A minibinder against the helical surface of GrpE

The binder covers a mostly helical surface of the nucleotide exchange factor GrpE from Planctomycetota, where nonpolar side chains lie among polar and charged ones. The starting design has 68 residues and meets this surface chiefly with its second and third helices. All structures and changes in binding described here are computed, not measured.

Target sequence: MSSYEQEPLSPMFRIDVSAEAESEPQVSEEQRTVELLQQLVIGQQKQNQLLEHLTQQNTAMQQQRASELQQWKAANPNLSRACRQAAETLSKVQTQFLDNLTEEIQYNEENLVEGEFMMNEFVDRFGPRLAHLNGVLQVLAQLGTGEPNTP

Starting binder sequence: MSEKEIIEEIIEELKKSGPDDKTEVAEAVPKLVVKWGEQFIDNNASVEEIDEFFDVVIELFEAVPEIL

Modelled complex:
Amino acid sequence: MSSYEQEPLSPMFRIDVSAEAESEPQVSEEQRTVELLQQLVIGQQKQNQLLEHLTQQNTAMQQQRASELQQWKAANPNLSRACRQAAETLSKVQTQFLDNLTEEIQYNEENLVEGEFMMNEFVDRFGPRLAHLNGVLQVLAQLGTGEPNTP
Amino acid sequence: MSEKEIIEEIIEELKKSGPDDKTEVAEAVPKLVVKWGEQFIDNNASVEEIDEFFDVVIELFEAVPEIL
């Protein structure tokens, strides 16, 4: 009486592995495969549960931050408006800066050697500061977004 | 107005405020940014002048933690 499904069938089982056909699972390879697949399903289910919890935590954190921002705007309407105006003005100044910089680069491009050197110098001098300024603009825009009482 | 003068004016406004008055100074900071930004636009400021202004704005936001 075989307590396991012995697997006498497949010669293909032997193609790449010369001695393992009868080697040793007291449990058939098919039964072992099913057990491993069941464990994969359980693992997948646990992974899905963890992903769902992470997504729920992220959504809850975003909702809490949005609520805190709305409370701040309601408590500080003048500051929120001032931040919006500052974001608008900084954006205009940044646009003028980029326009003026583009004109300098184009002017120096007519003098090819100086143009390439000037571009590298401008990127090295101004790039990091522009990136940092964009972060400040984003904060100011968030603080000054629209109507503070938009539910 | 030079970058140093702008920074010193704003720092003096912040230092005049006690802990309870920092909200009023915090409201002044974005308004000063607007005032100076508009002046730079109106005067067609150079790339270098505007870059100095950007440095001041960044420094202000690092010095005023969390707009009170």

Each variant is compared with the template, the best design so far, and its mutations are dropped unless it becomes the new template. Mutated positions belong to the binder, and the residues they contact belong to the target.

The first variant changes D to S at position 51 and F to N at position 54, both in helix 3. D51 touches target F126 and forms a salt bridge with R129, while F54 lies among V93, Q94, F97, R129, L130 and L133. In silico, affinity declines relative to the template. S51 keeps only F126, and N54 touches L133 and hydrogen bonds to Q94. That bond probably cannot repay the loss of both an enclosed ring and a charge pair.

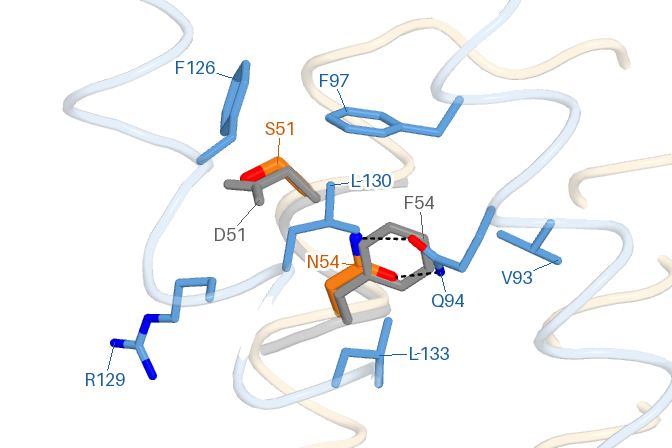
Binder mutations F54N and D51S near target F97, F126, R129 and L133, with old side chains gray, new ones orange and target residues blue. In every panel, a dashed line is a polar contact in that particular model; only those that persist from model to model count as bonds in the text.

Next come T to H at position 23, in helix 2, and F to Y at position 61, in helix 3. T23 has no regular partner, and F61 rests against target V136 and L140. Carrying these mutations, the binder is predicted to be impaired in binding. H23 hydrogen bonds to N76, and Y61 trades L140 for V139. A hydroxyl may be unwelcome in this nonpolar patch, though either mutation could be responsible.

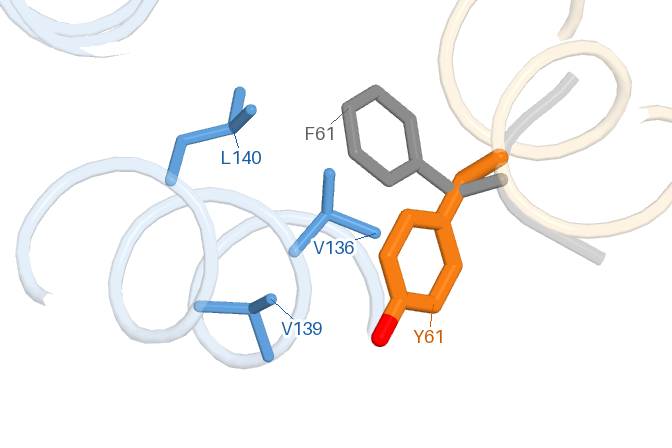
Binder mutation F61Y with target V136, V139 and L140.

I to L at position 41, in helix 2, is paired with E to D at position 48, in helix 3. I41 contacts target K92 and V93, and E48 sits near the like charge of E104. The computed result is no change in binding. L41 keeps both partners and adds Q96, while D48 forms a salt bridge with R125. The charge pairing looks more favorable, but may be worth little if water competes for it.

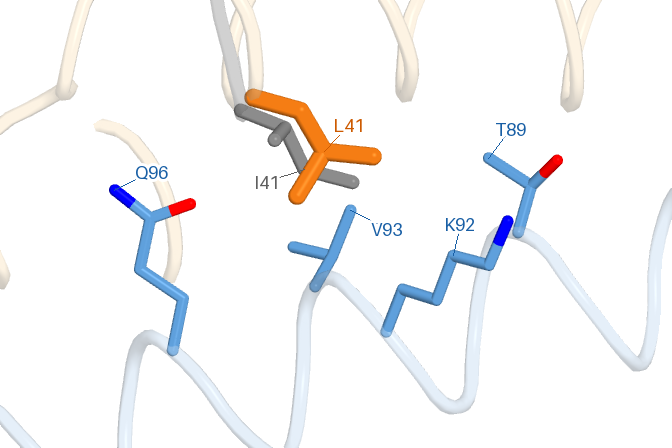
Binder mutation I41L with target T89, K92, V93 and Q96.

Another variant takes F to P at position 54 and D to N at position 55. F54 occupies the pocket around target F97 and L133, and D55 forms a salt bridge with R129. The predicted consequence is greatly weakened binding. The model cannot place this binder reliably, so its contacts are unknown. Proline lacks a backbone NH and probably disturbs helix 3 as well as vacating the pocket, while asparagine removes a charge.

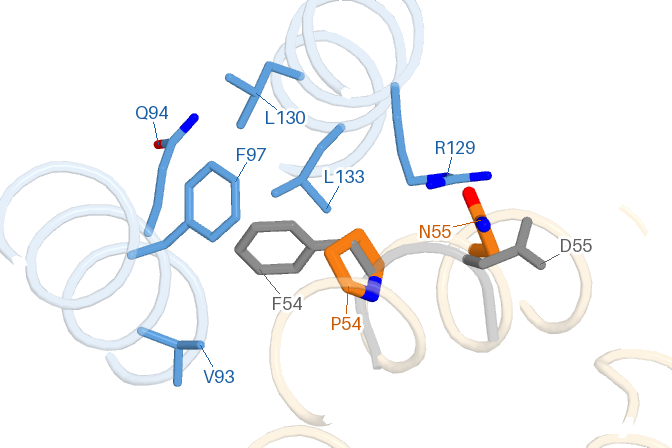
Binder mutations F54P and D55N, overlaid on the template's pose, with target F97, R129, L130 and L133.

D to E at position 20, in a loop, accompanies V to I at position 47, in helix 3. D20 makes no lasting contact, and V47 nestles against target F97, N100, L101 and F126. Modelled binding resembles that of the template. E20 also lacks a partner, and I47 retains the valine's contacts while reaching E104. The site seems to have room for an extra methylene without rewarding it.

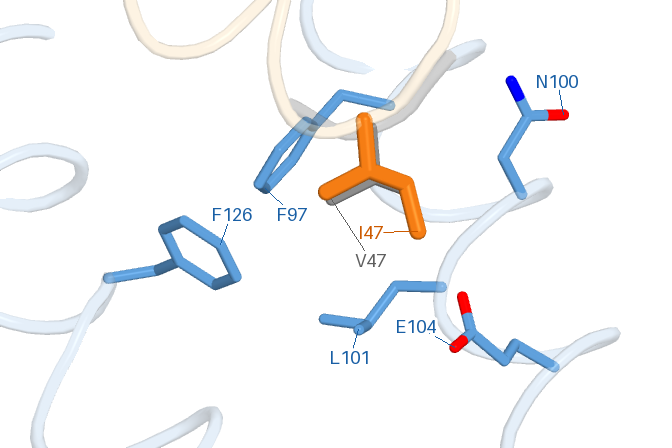
Binder mutation V47I with target F97, N100, L101, E104 and F126.

The next mutations are P to L at position 30, in helix 2, and V to F at position 64, in a loop. P30 lies against target A82 and C83, and V64 has no stable contact. In silico, affinity improves, and this variant becomes the template. L30 extends to A86, while F64 remains without a partner. Elsewhere, binder V34 gains target T89 and binder L68 gains L143, although a few contacts lapse. Leucine plausibly covers these small target side chains better and suits a helix better than proline, but an indirect contribution from F64 cannot be excluded.

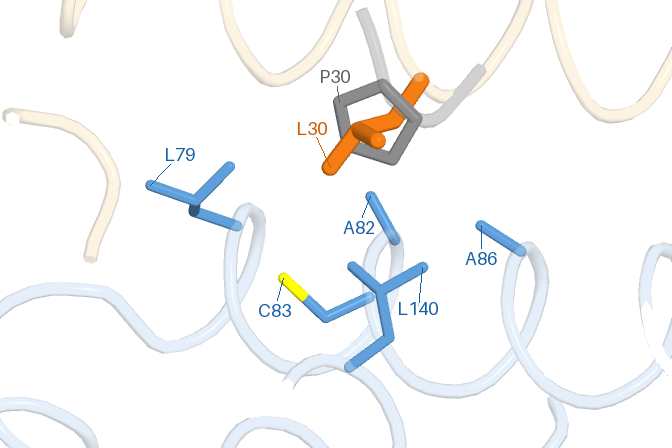
Binder mutation P30L with target L79, A82, C83, A86 and L140.

N to G at position 44, in the loop before helix 3, joins D to N at position 51. N44 hydrogen bonds to target Q96, and D51 touches F126 and pairs with R129. With these mutations, the binder is expected to be unchanged in binding. G44 only grazes Q96, while N51 keeps both partners and hydrogen bonds to R129. A neutral acceptor apparently suffices here, perhaps because binder D55 still offers the arginine a negative charge.

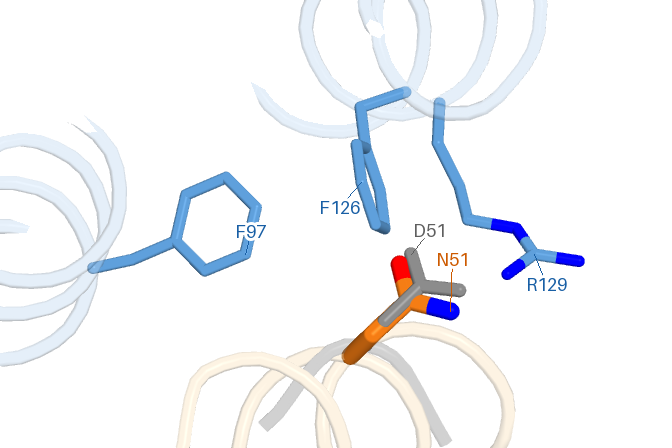
Binder mutation D51N with target F97, F126 and R129.

F to S at position 54 comes with L to M at position 68, the C-terminus. F54 fills its largely nonpolar pocket, and L68 touches target L143. The prediction is a worse binder. S54 retains only R129, and M68 just brushes V139. Binder V57 picks up target L133, but this is unlikely to make up for the space the ring leaves empty.

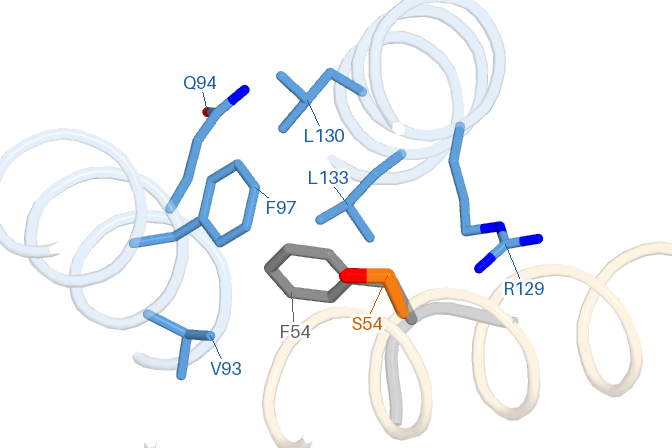
Binder mutation F54S with target V93, F97, R129, L130 and L133.

The following variant has I to V at position 41 and D to E at position 51. I41 meets target K92 and V93, and D51 meets F126 and R129. The modelled consequence is preserved binding. V41 loses V93, while the longer E51 keeps F126 and forms salt bridges with both R125 and R129. Either the effects cancel or both are small.

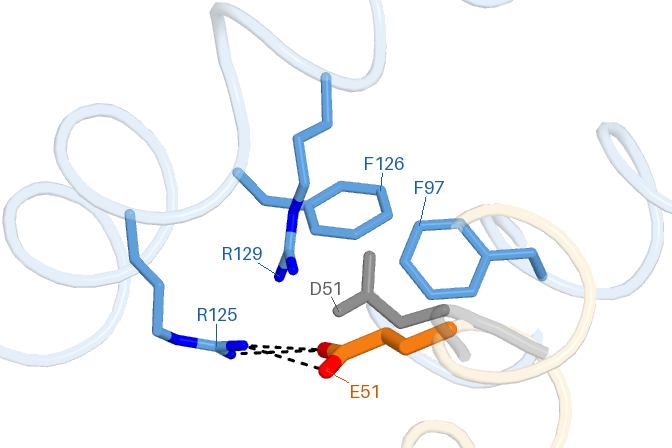
Binder mutation D51E with target F97, R125, F126 and R129.

A to G at position 45, in a loop, is combined with L to F at position 68. The backbone of A45 hydrogen bonds to target N100, and L68 contacts L143. Predicted binding is similar to that of the template. G45 keeps the bond, which needs no side chain. F68 spreads across C83, L140 and L143, but binder F61 shifts from L140 to V139, so the new ring may largely be taking over surface that was already covered.

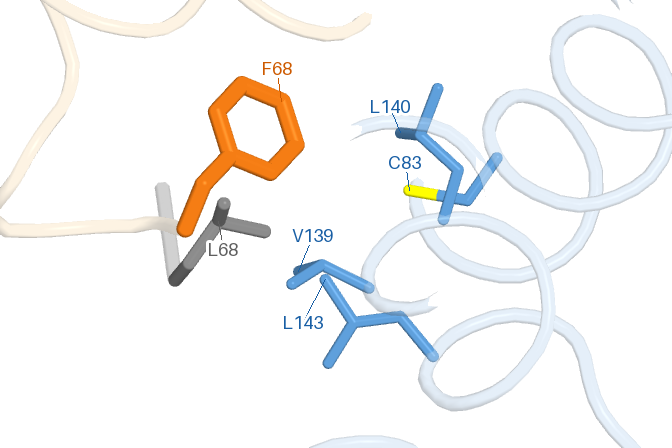
Binder mutation L68F with target C83, V139, L140 and L143.

E to K at position 27, in helix 2, is tried with F to Y at position 61. In the template, E27 touches target N78, and F61 touches V136 and L140. In silico, affinity falls below the template's. K27 keeps N78 and adds L79, and Y61 again exchanges L140 for V139. Tyrosine has now accompanied a predicted loss with different companion mutations, which casts suspicion on its hydroxyl without isolating it.

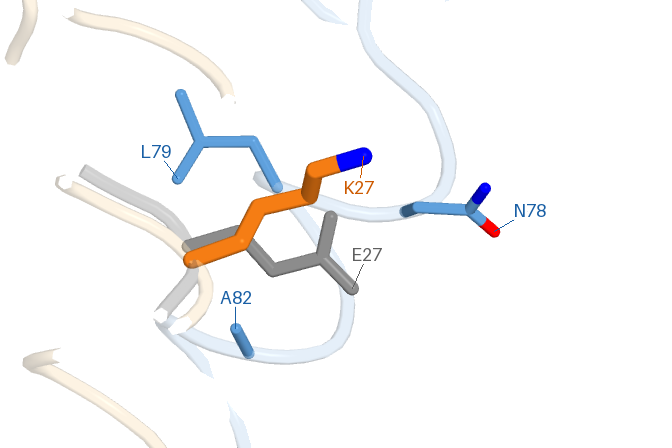
Binder mutation E27K with target N78, L79 and A82.

Helix 2 then receives L to Q at position 30 and I to M at position 41. L30 covers target A82, C83 and A86, and I41 contacts K92 and V93. The binder carrying them is predicted to be severely impaired in binding. Q30 gives up A86 for L79, and M41 keeps its partners and adds Q96, as leucine did. Nearby, binder T23 and A26 reach target W72, while binder V34 loses T89. Since position 41 has tolerated other nonpolar residues, the likelier cause is a polar amide pressed against a nonpolar patch.

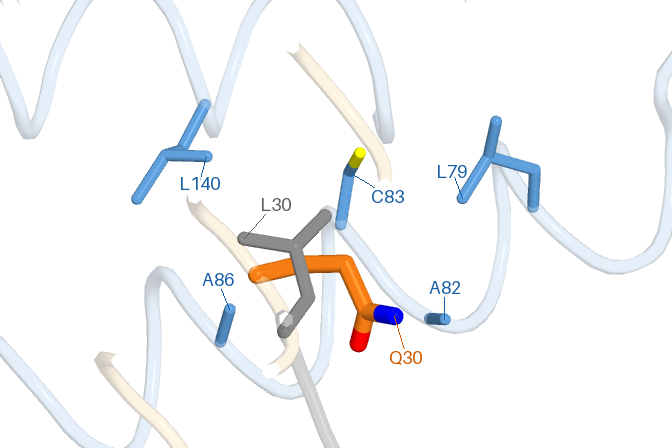
Binder mutation L30Q with target L79, A82, C83, A86 and L140.

G to Q at position 37, in helix 2, goes with I to A at position 50, in helix 3. G37 makes only glancing contact with target T89 and V93, and I50 sits against V93 and F97. The computed result is a much worse binder. No trustworthy arrangement of the complex emerges. Glutamine may crowd a place where glycine lets the helices approach closely, and alanine may leave a cavity. The two effects cannot be separated.

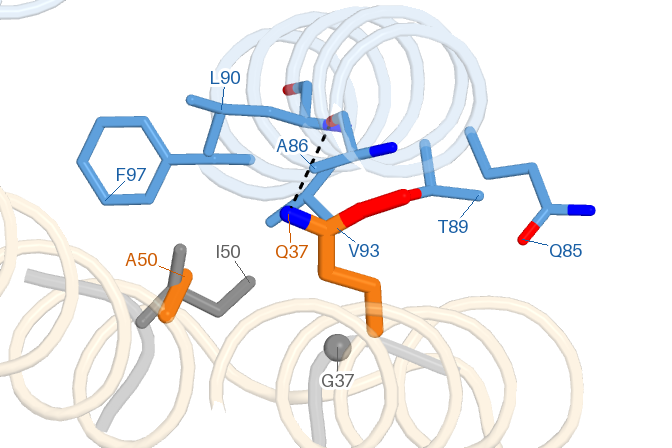
Binder mutations G37Q and I50A with target T89, L90, V93 and F97.

The C-terminal tail takes I to R at position 67 and L to M at position 68. I67 skims target L79, and L68 touches L143. The expected consequence is preserved binding. R67 finds no consistent partner, and M68 contacts V139 and L143. The tail appears permissive, and its tolerance of methionine points to S54 as the cause of the earlier predicted loss with M68.

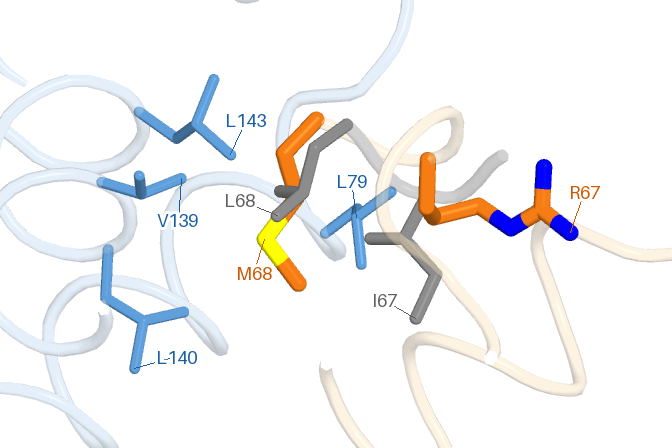
Binder mutations L68M and I67R with target L79, V139, L140 and L143.

I to D at position 41 is paired with F to G at position 54. I41 lies on target K92 and V93, and F54 sits in the pocket lined by V93, F97, L130 and L133. Modelled binding trails far behind that of the template. The binder has no dependable placement. Glycine probably empties the pocket and loosens helix 3, while aspartate would bring a charge beside nonpolar V93, even if K92 could partly offset it.

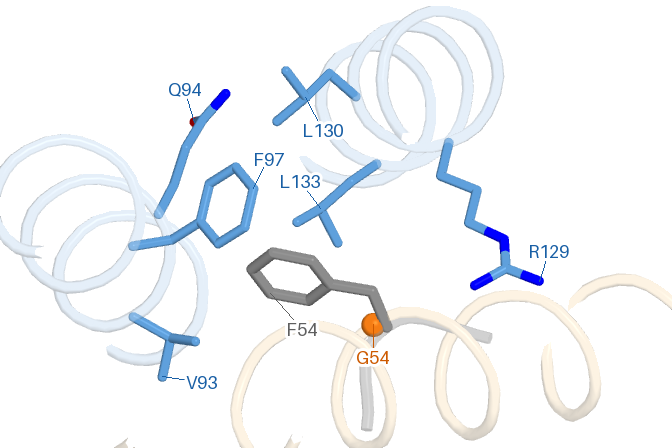
Binder mutation F54G with target V93, F97, R129, L130 and L133.

I to M at position 7, in helix 1, comes with L to Q at position 68. I7 has no persistent target contact, and L68 rests on target L143. In silico, affinity rises above the template's, and this variant replaces it. M7 still has no partner, and Q68 only grazes V139 and L143. Binder F61 adds target V139, and binder I67 gains C83. The tail may settle differently, but the mutated residues' own contacts do not explain the gain.

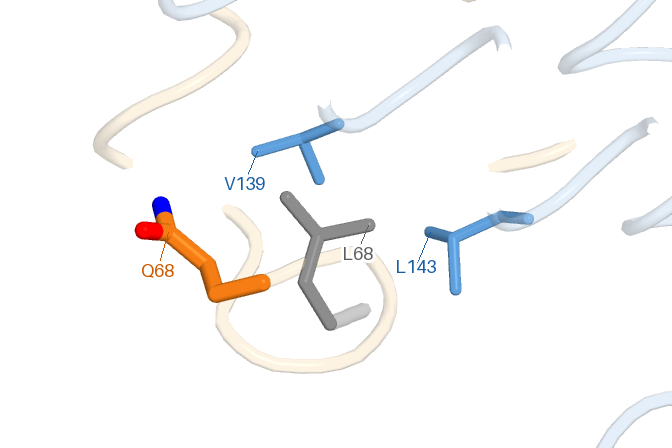
Binder mutation L68Q with target V139 and L143.

A to G at position 45 is combined with I to E at position 58, in helix 3. In this template A45 lightly touches target Q96 and N100, and I58 lies against R129 and H132. With these mutations, the binder is predicted to be greatly impaired in binding. G45 makes a backbone hydrogen bond to N100, and E58 keeps H132 and forms a salt bridge with R129. Binder I50 loses V93, and binder D51 loses its close packing with F126 and R129. Glycine was tolerated earlier, so glutamate is the likelier cause. It may be costly to shield from water, and it adds a negative charge near binder D55.

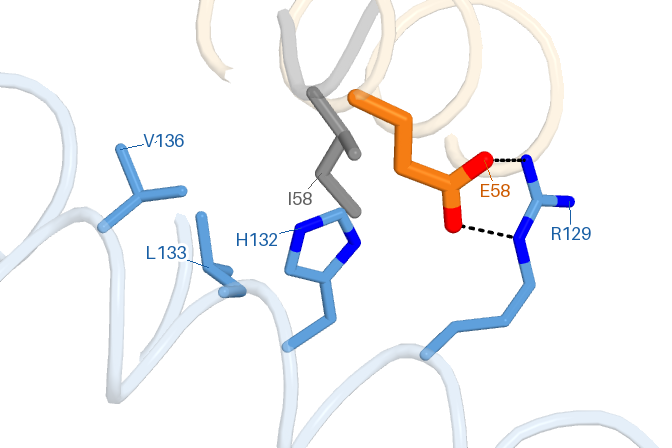
Binder mutation I58E with target R129, H132, L133 and V136.

The best design overall carries I to M at position 7, P to L at position 30, V to F at position 64 and L to Q at position 68. It is predicted to bind far better than the start, with a confidently modelled interface.

Final binder sequence: MSEKEIMEEIIEELKKSGPDDKTEVAEAVLKLVVKWGEQFIDNNASVEEIDEFFDVVIELFEAFPEIQ

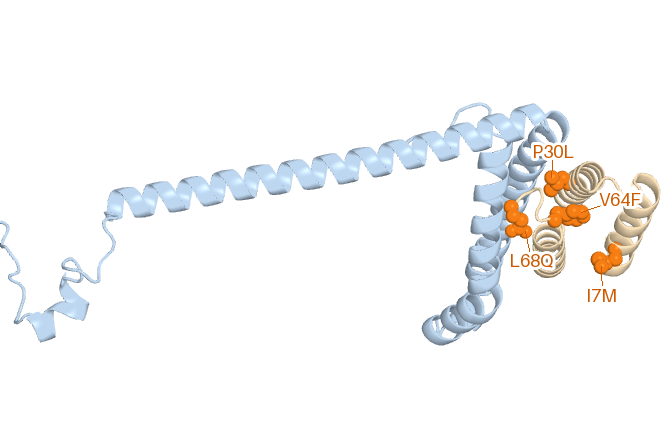
The whole final complex, with the target pale blue, the binder pale orange and side chains that differ from the start as orange spheres.

For this target, the predictions favor a continuous nonpolar face on helices 2 and 3. Its center is binder F54, in the pocket of target V93, F97, L130 and L133, with V47 and I50 alongside. Leucine suits position 30 over target A82, C83 and A86, isoleucine suits position 58 against R129 and H132, and phenylalanine suits position 61 over V136, V139 and L140. Around this face, binder D51 and D55 pair with target R129, and position 51 also accepts N or E. Position 41 accepts I, L or V, position 47 accepts V or I, and the tail tolerates varied chemistry.

The predictions disfavor small, polar or helix-breaking residues at 54, glutamine at 30, glutamate at 58, tyrosine at 61, and enlarging G37 while shrinking I50, although each was tested alongside another mutation. Extra salt bridges bring no evident predicted gain, and the models favor keeping nonpolar packing over trading it for a polar contact.